# A nanobody on the helices of a tetratricopeptide repeat protein

The starting design was a 125-residue nanobody that sat with its CDR2 and CDR3 loops against a largely helical face of a Streptomyces tetratricopeptide repeat protein.

Target sequence: MQASPPARRGLAVGALTARAHGVRRADRVLGADHPDTLDSCNNLAVAYKSAGDLVRAVPLYERTLEDCERVLSPGHPATALVRVNLEQARSTQCFGVYWPSARG

Starting nanobody: EVQLLESGGGLVQPGGSLRLSCAASGRTSSIKAMGWFRQAPGKGREFVATIADVGDITYYGDSVKGRFTISRDNSKNTAYLQMNSLRAEDTAVYYCAAGLNYGIRLDRESFYDYWGQGTQVTVSS

Numbering runs sequentially along each chain rather than by an antibody scheme. Every verdict on binding comes from a computed interface, and the structures too were predicted, not measured.

In CDR2, Val54 touched the target's Val84, Ile57 lay across its Pro77, Ala80 and Leu81, and Tyr59 met its His76 and Pro77. In CDR3, the backbones of Tyr102 and Ile104 hydrogen-bonded to target Asn42 and Asp39, respectively. Ile104 and Leu106 rested on target Leu81, while Arg105 and Arg108 formed salt bridges with target Asp36.

Each mutant was made from, and compared with, the best design so far, called the reference. All substitutions were in the binder.

## Around the target's Asp36 and Leu81

In essence, R105L + L106F left predicted binding as it was. Leu105 still touched the target's Pro35 and Asp39 but could not form a salt bridge with Asp36. The larger Phe106 reached target Pro77 as well as Leu81, and the pose shifted. Added packing may have offset the lost charge pair. The starting design remained the reference.

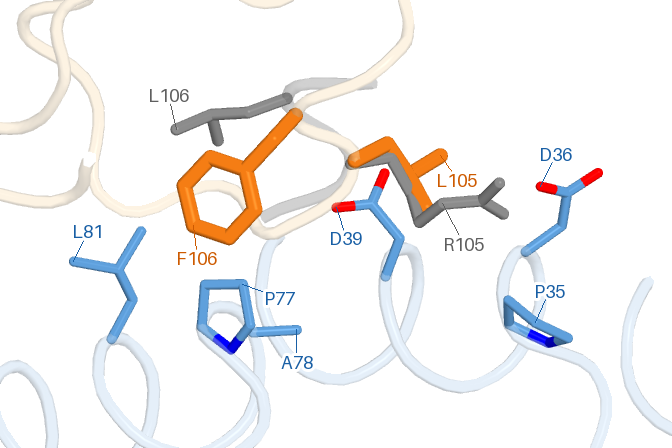
R105L + L106F near target Asp36, Asp39, Pro77 and Leu81, with old side chains in gray, new ones in orange and target residues in blue. Only one of the repeated predictions is pictured each time, with dashes for its possible hydrogen bonds; the text goes by what most predictions agree on, which may be fewer bonds.

The outcome of I57Y + T58I + G103D + R108K was a predicted loss of binding. No reliable pose emerged, so only the old contacts offered clues. Tyrosine may have fitted poorly where Ile57 had covered the target's Pro77, Ala80 and Leu81, and Asp103 would have brought a negative charge close to target Asp39.

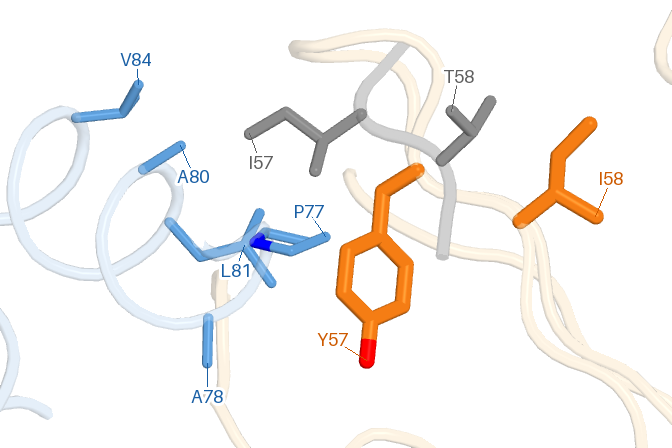
I57Y + T58I beside target Pro77, Ala80, Leu81 and Val84.

Our model estimated that K32A + A33L + I104V + L106F boosted binding greatly, and this mutant became the reference. In a shifted pose, Leu33 of CDR1 reached the target's Leu81, while Phe106 covered Pro77, Ala78 and Leu81. The smaller Val104 kept its backbone hydrogen bond to target Asp39 and its packing on Asp39 and Ala78, but withdrew from Asn42, Leu81 and Val82. The binder's Tyr102 left target Val46 for Leu81, Val84 and Asn85, and position 32 made no lasting contact. Enclosing Leu81 with several nonpolar side chains plausibly helped, although no single substitution could be credited.

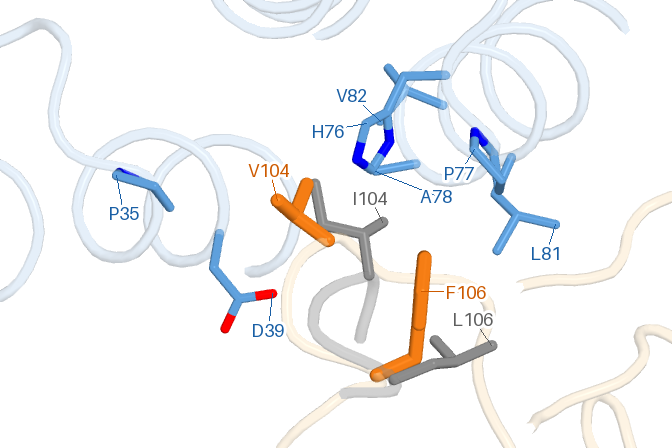
I104V + L106F with target Asp39, Pro77, Ala78, Leu81 and Val82.

## The CDR3 tip and its neighboring loops

After N101I + R105Y + F106V + R108A, the predicted interface was far less stable, and the binder could not be placed with confidence. Both arginines that had paired with the target's Asp36 were gone, and valine offered much less surface than Phe106 had laid over target Pro77, Ala78 and Leu81. The loss probably involved both charge pairing and packing.

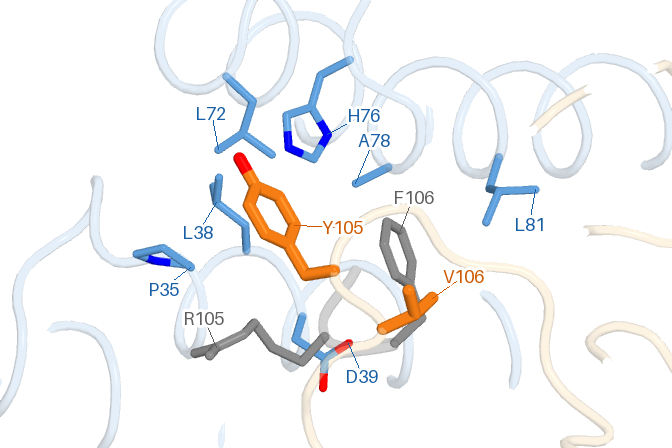
R105Y + F106V, laid onto the reference pose, near target Pro35, Asp39, Ala78 and Leu81.

Where N101A + Y102F + R105S + F106L was made, predicted affinity fell sharply, and no dependable pose remained. Phe102 preserved the ring that had lain on the target's Leu81, Val84 and Asn85, losing only a hydroxyl. However, Ser105 could not replace the salt bridge to target Asp36, and Leu106 gave up an aromatic face. The mild-looking change at 102 could not be judged separately.

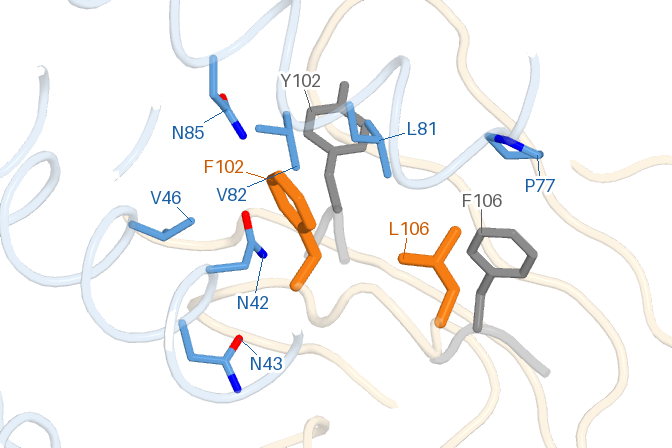
Y102F + F106L with target Asn42, Pro77, Leu81 and Asn85.

When V54T + I57F + Y59T + G103K was modeled, the complex was strongly destabilized and had no well-defined arrangement. Three substitutions altered the CDR2 side chains that had covered the target's nonpolar Pro77, Ala80, Leu81 and Val84. Gly103 had lain just within reach of target Asp39, Asn42, Ala78 and Leu81, where there may have been little room for lysine.

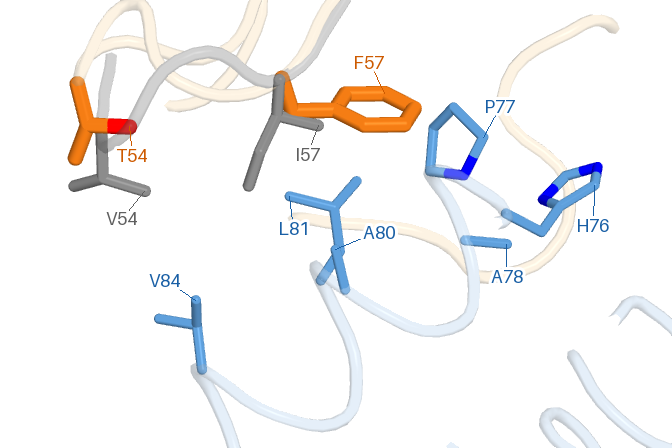
I57F + V54T, laid onto the reference pose, beside target Pro77, Ala80, Leu81 and Val84.

What L33N + A52M + Y59K + F106R did was greatly reduce predicted binding. The model found no convincing pose. Leu33, Tyr59 and Phe106 had between them covered the target's Pro77, Ala78 and Leu81, and all three became polar or charged. Such groups are costly to bury against hydrocarbon, a likely reason for the loss.

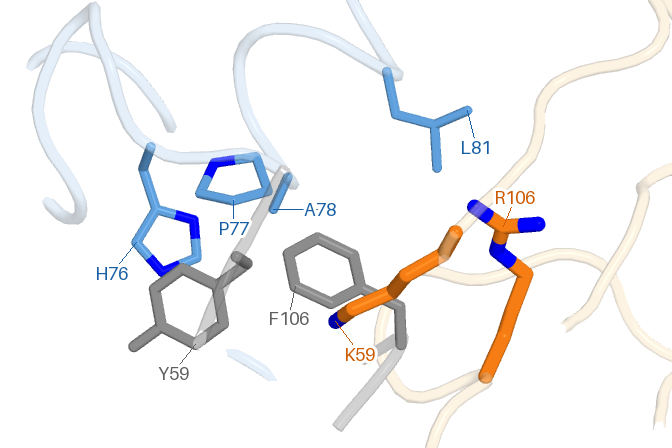
F106R + Y59K near target His76, Pro77, Ala78 and Leu81.

## The base of CDR3 and the loop it supports

The outcome of G99A + D113N was a predicted gain in binding, and the mutant became the new reference. Neither position touched the target consistently before or after, so their contacts did not explain the result. Alanine restricts the backbone more than glycine does, and asparagine removes a negative charge, so an indirect effect on the loop was possible.

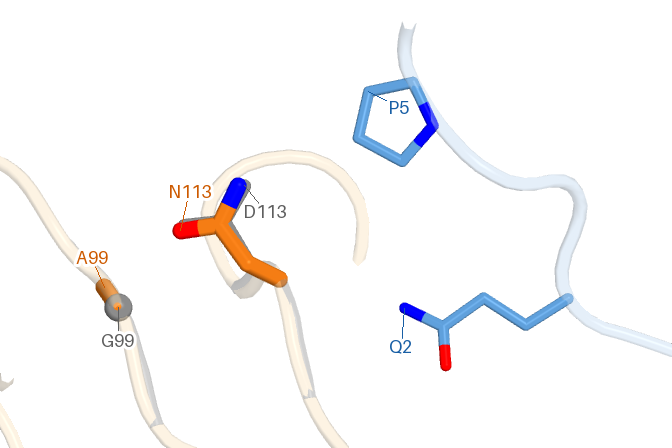
D113N + G99A, with the old binder laid onto the new pose and target Gln2 and Pro5 drawn.

Our model estimated that V104I + R105L + F111S + N113D diminished binding greatly. The pose shifted, and Ile104 added contacts with the target's Leu38 and Asn42. Leu105 stayed against the target but lost both the salt bridge to Asp36 and the backbone hydrogen bond to Asp39. Positions 111 and 113 remained off the interface. Because R105L had been tolerated alongside L106F in the starting design, its cost may depend on context, or Ser111 may have unsettled the loop. The reference was kept.

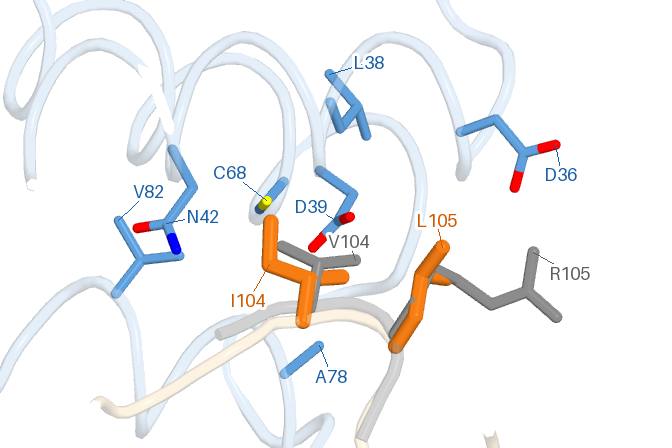
V104I + R105L with target Asp36, Leu38, Asp39, Asn42 and Ala78.

## Aromatic side chains along the target's helices

The modeled interface after Y102V + R108P was far less stable, with no trustworthy pose. In the reference, Tyr102 lay on the target's Leu81, Val84 and Asn85, and its backbone hydrogen-bonded to Asn42 and Asn85. Valine was probably too short to cover that surface. Pro108 removed a salt bridge to target Asp36 and may also have distorted CDR3.

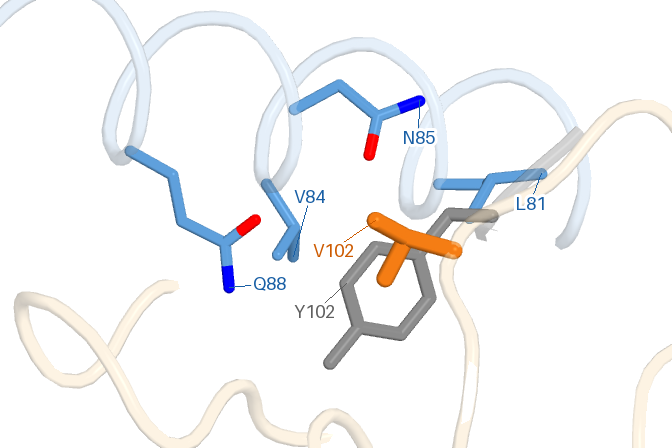
Y102V beside target Leu81, Val84, Asn85 and Gln88.

With Y59D + F106L, the binder's predicted affinity dropped steeply. Asp59 lost the contact that tyrosine had made with the target's Pro77, and Leu106 kept only Leu81, releasing Pro77 and Ala78. The binder's Leu33 also came off target Leu81. A new salt bridge from Arg108 to target Asp39 evidently did not compensate, which suggested that the two rings together supplied important nonpolar cover.

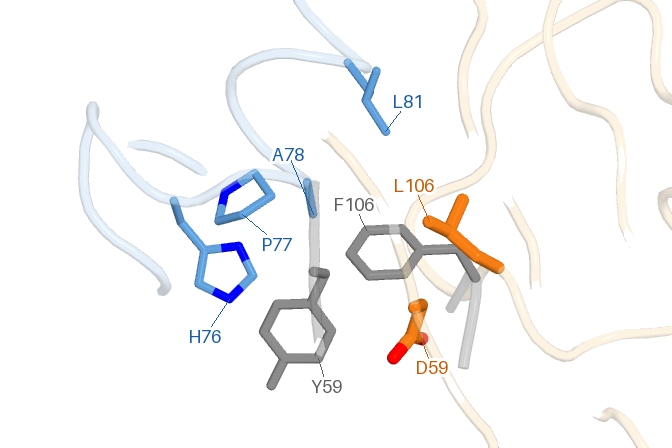
F106L + Y59D with target His76, Pro77, Ala78 and Leu81.

Modeling I57V + T58S + N101D + Y102W gave a strongly destabilized complex whose geometry was uncertain. Val57 offered less surface to the target's Pro77, Ala80 and Leu81, and Asp101 put a charge where asparagine had touched target Val46. Tryptophan, although aromatic, may have been too broad for the site of Tyr102.

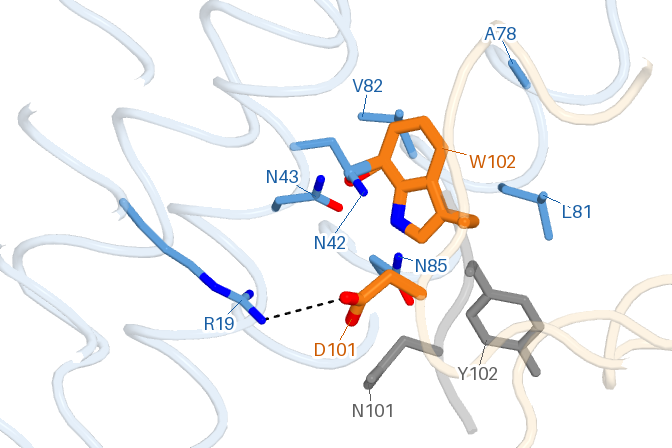
Y102W + N101D near target Asn42, Asn43, Leu81 and Asn85.

The effect of Y59I + Y102K + V104P + R105K was a large reduction in predicted binding. Yet in the shifted pose, Ile59 touched the target's Pro77 and Leu81, Lys102 kept the tyrosine's contacts and added a hydrogen bond to Gln88, and Lys105 still paired with Asp36. The backbone hydrogen bonds from positions 104 and 105 to target Asp39, however, disappeared; proline has no amide hydrogen to donate. Arg108 also lost its salt bridge, while Leu33 and Ile57 left target Leu81 and Pro77, respectively. These losses apparently outweighed the new contacts.

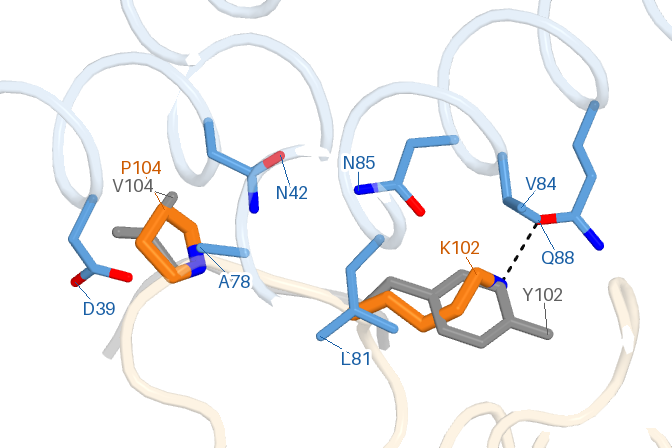
Y102K + V104P with target Asp39, Asn42, Leu81, Asn85 and Gln88.

L33K + I57F + N101S + N113E resulted in a large predicted loss of binding, without a credible pose. Lys33 introduced a charge where leucine had met the target's Leu81, and Phe57 replaced a branched side chain with a rigid ring over target Pro77, Ala80 and Leu81. Either could have disturbed this nonpolar patch, though the other two substitutions could not be excluded.

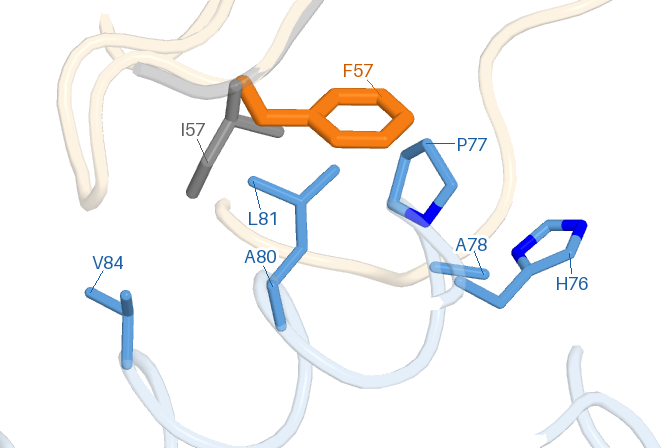
I57F, laid onto the reference pose, beside target Pro77, Ala80 and Leu81.

By our model's estimate, Y59I + Y102L + R105T + Y112L severely diminished binding and left the placement unresolved. The rings that had rested on the target's Pro77 and on its Leu81, Val84 and Asn85 were removed, along with the charge of Arg105 opposite target Asp36. Tyr112 had made no sustained target contact, so any effect there was presumably indirect.

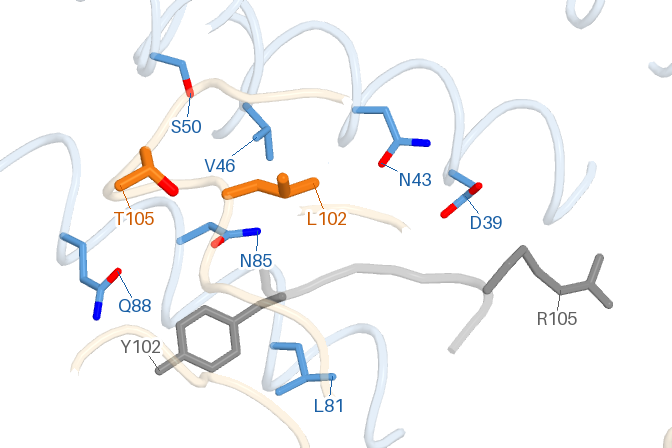
Y102L + R105T, laid onto the reference pose, near target Asp39, Leu81, Asn85 and Gln88.

## Beside the target's Asp39 and Glu87

The predicted interface after A32K + G55K + V104I + N113D was about as stable as before, and the reference stayed in place. Lys55 gained packing on the target's Val84 and a salt bridge with Glu87. Ile104 extended to target Leu38, Cys68 and Val82 but lost the backbone hydrogen bond to Asp39. Positions 32 and 113 stayed out of contact. Three substitutions restored starting residues, so either those positions were fairly tolerant or Lys55 offset their cost.

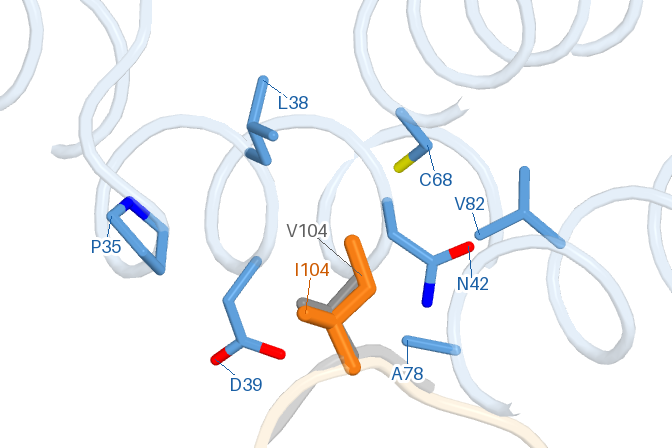
V104I with target Leu38, Asp39, Cys68, Ala78 and Val82.

Where G103M + R105K was introduced, predicted affinity fell a long way, and no pose could be assigned reliably. Lysine kept the positive charge facing the target's Asp36 but lacked arginine's broad hydrogen-bonding group. Methionine added bulk where Gly103 had skimmed target Asp39, Asn42, Ala78 and Leu81. Crowding would fit the losses seen with Asp103 and Lys103 as well, although none of the three was tested alone.

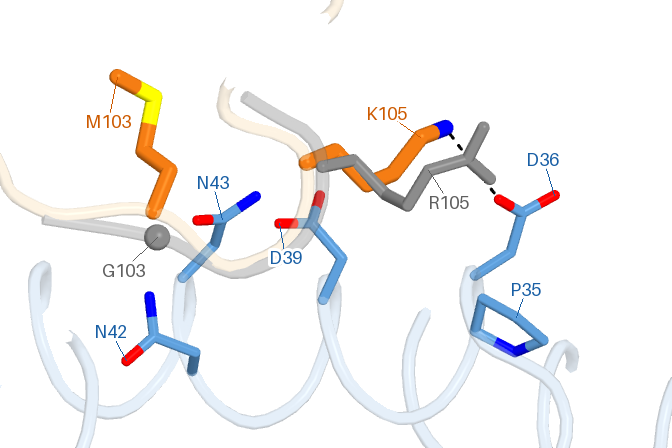
R105K + G103M near target Pro35, Asp36, Asp39 and Asn42.

## The resulting design and the target's preferences

The best design carried K32A + A33L + G99A + I104V + L106F + D113N. Its predicted binding was far better than that of the starting nanobody, and its interface was modeled with moderate confidence.

Final nanobody: EVQLLESGGGLVQPGGSLRLSCAASGRTSSIALMGWFRQAPGKGREFVATIADVGDITYYGDSVKGRFTISRDNSKNTAYLQMNSLRAEDTAVYYCAAALNYGVRFDRESFYNYWGQGTQVTVSS

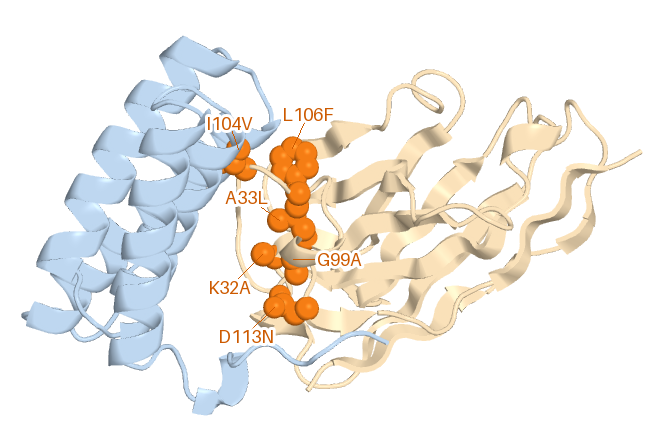
The whole final complex, with the target in pale blue, the binder in pale orange and side chains that differ from the start as orange spheres.

The predictions favored nonpolar cover over the target's Pro77, Ala78, Ala80, Leu81 and Val84. The binder supplied it through aliphatic side chains at Leu33, Val54 and Ile57 and aromatic rings at Tyr59, Tyr102 and Phe106. On the polar side, they favored Arg105 and Arg108 opposite target Asp36, together with backbone hydrogen bonds from Val104 and Arg105 to target Asp39 and from Tyr102 to target Asn42 and Asn85. Binder position 104 accommodated valine or isoleucine, and position 103 appeared best left as glycine.

The predictions disfavored charged or polar replacements over the target's Pro77 and Leu81, smaller side chains at binder positions 102 and 106, aromatic bulk at 57, proline at 104 or 108, and removal of both arginines. Because every mutant combined substitutions, these preferences are inferences from groups of changes.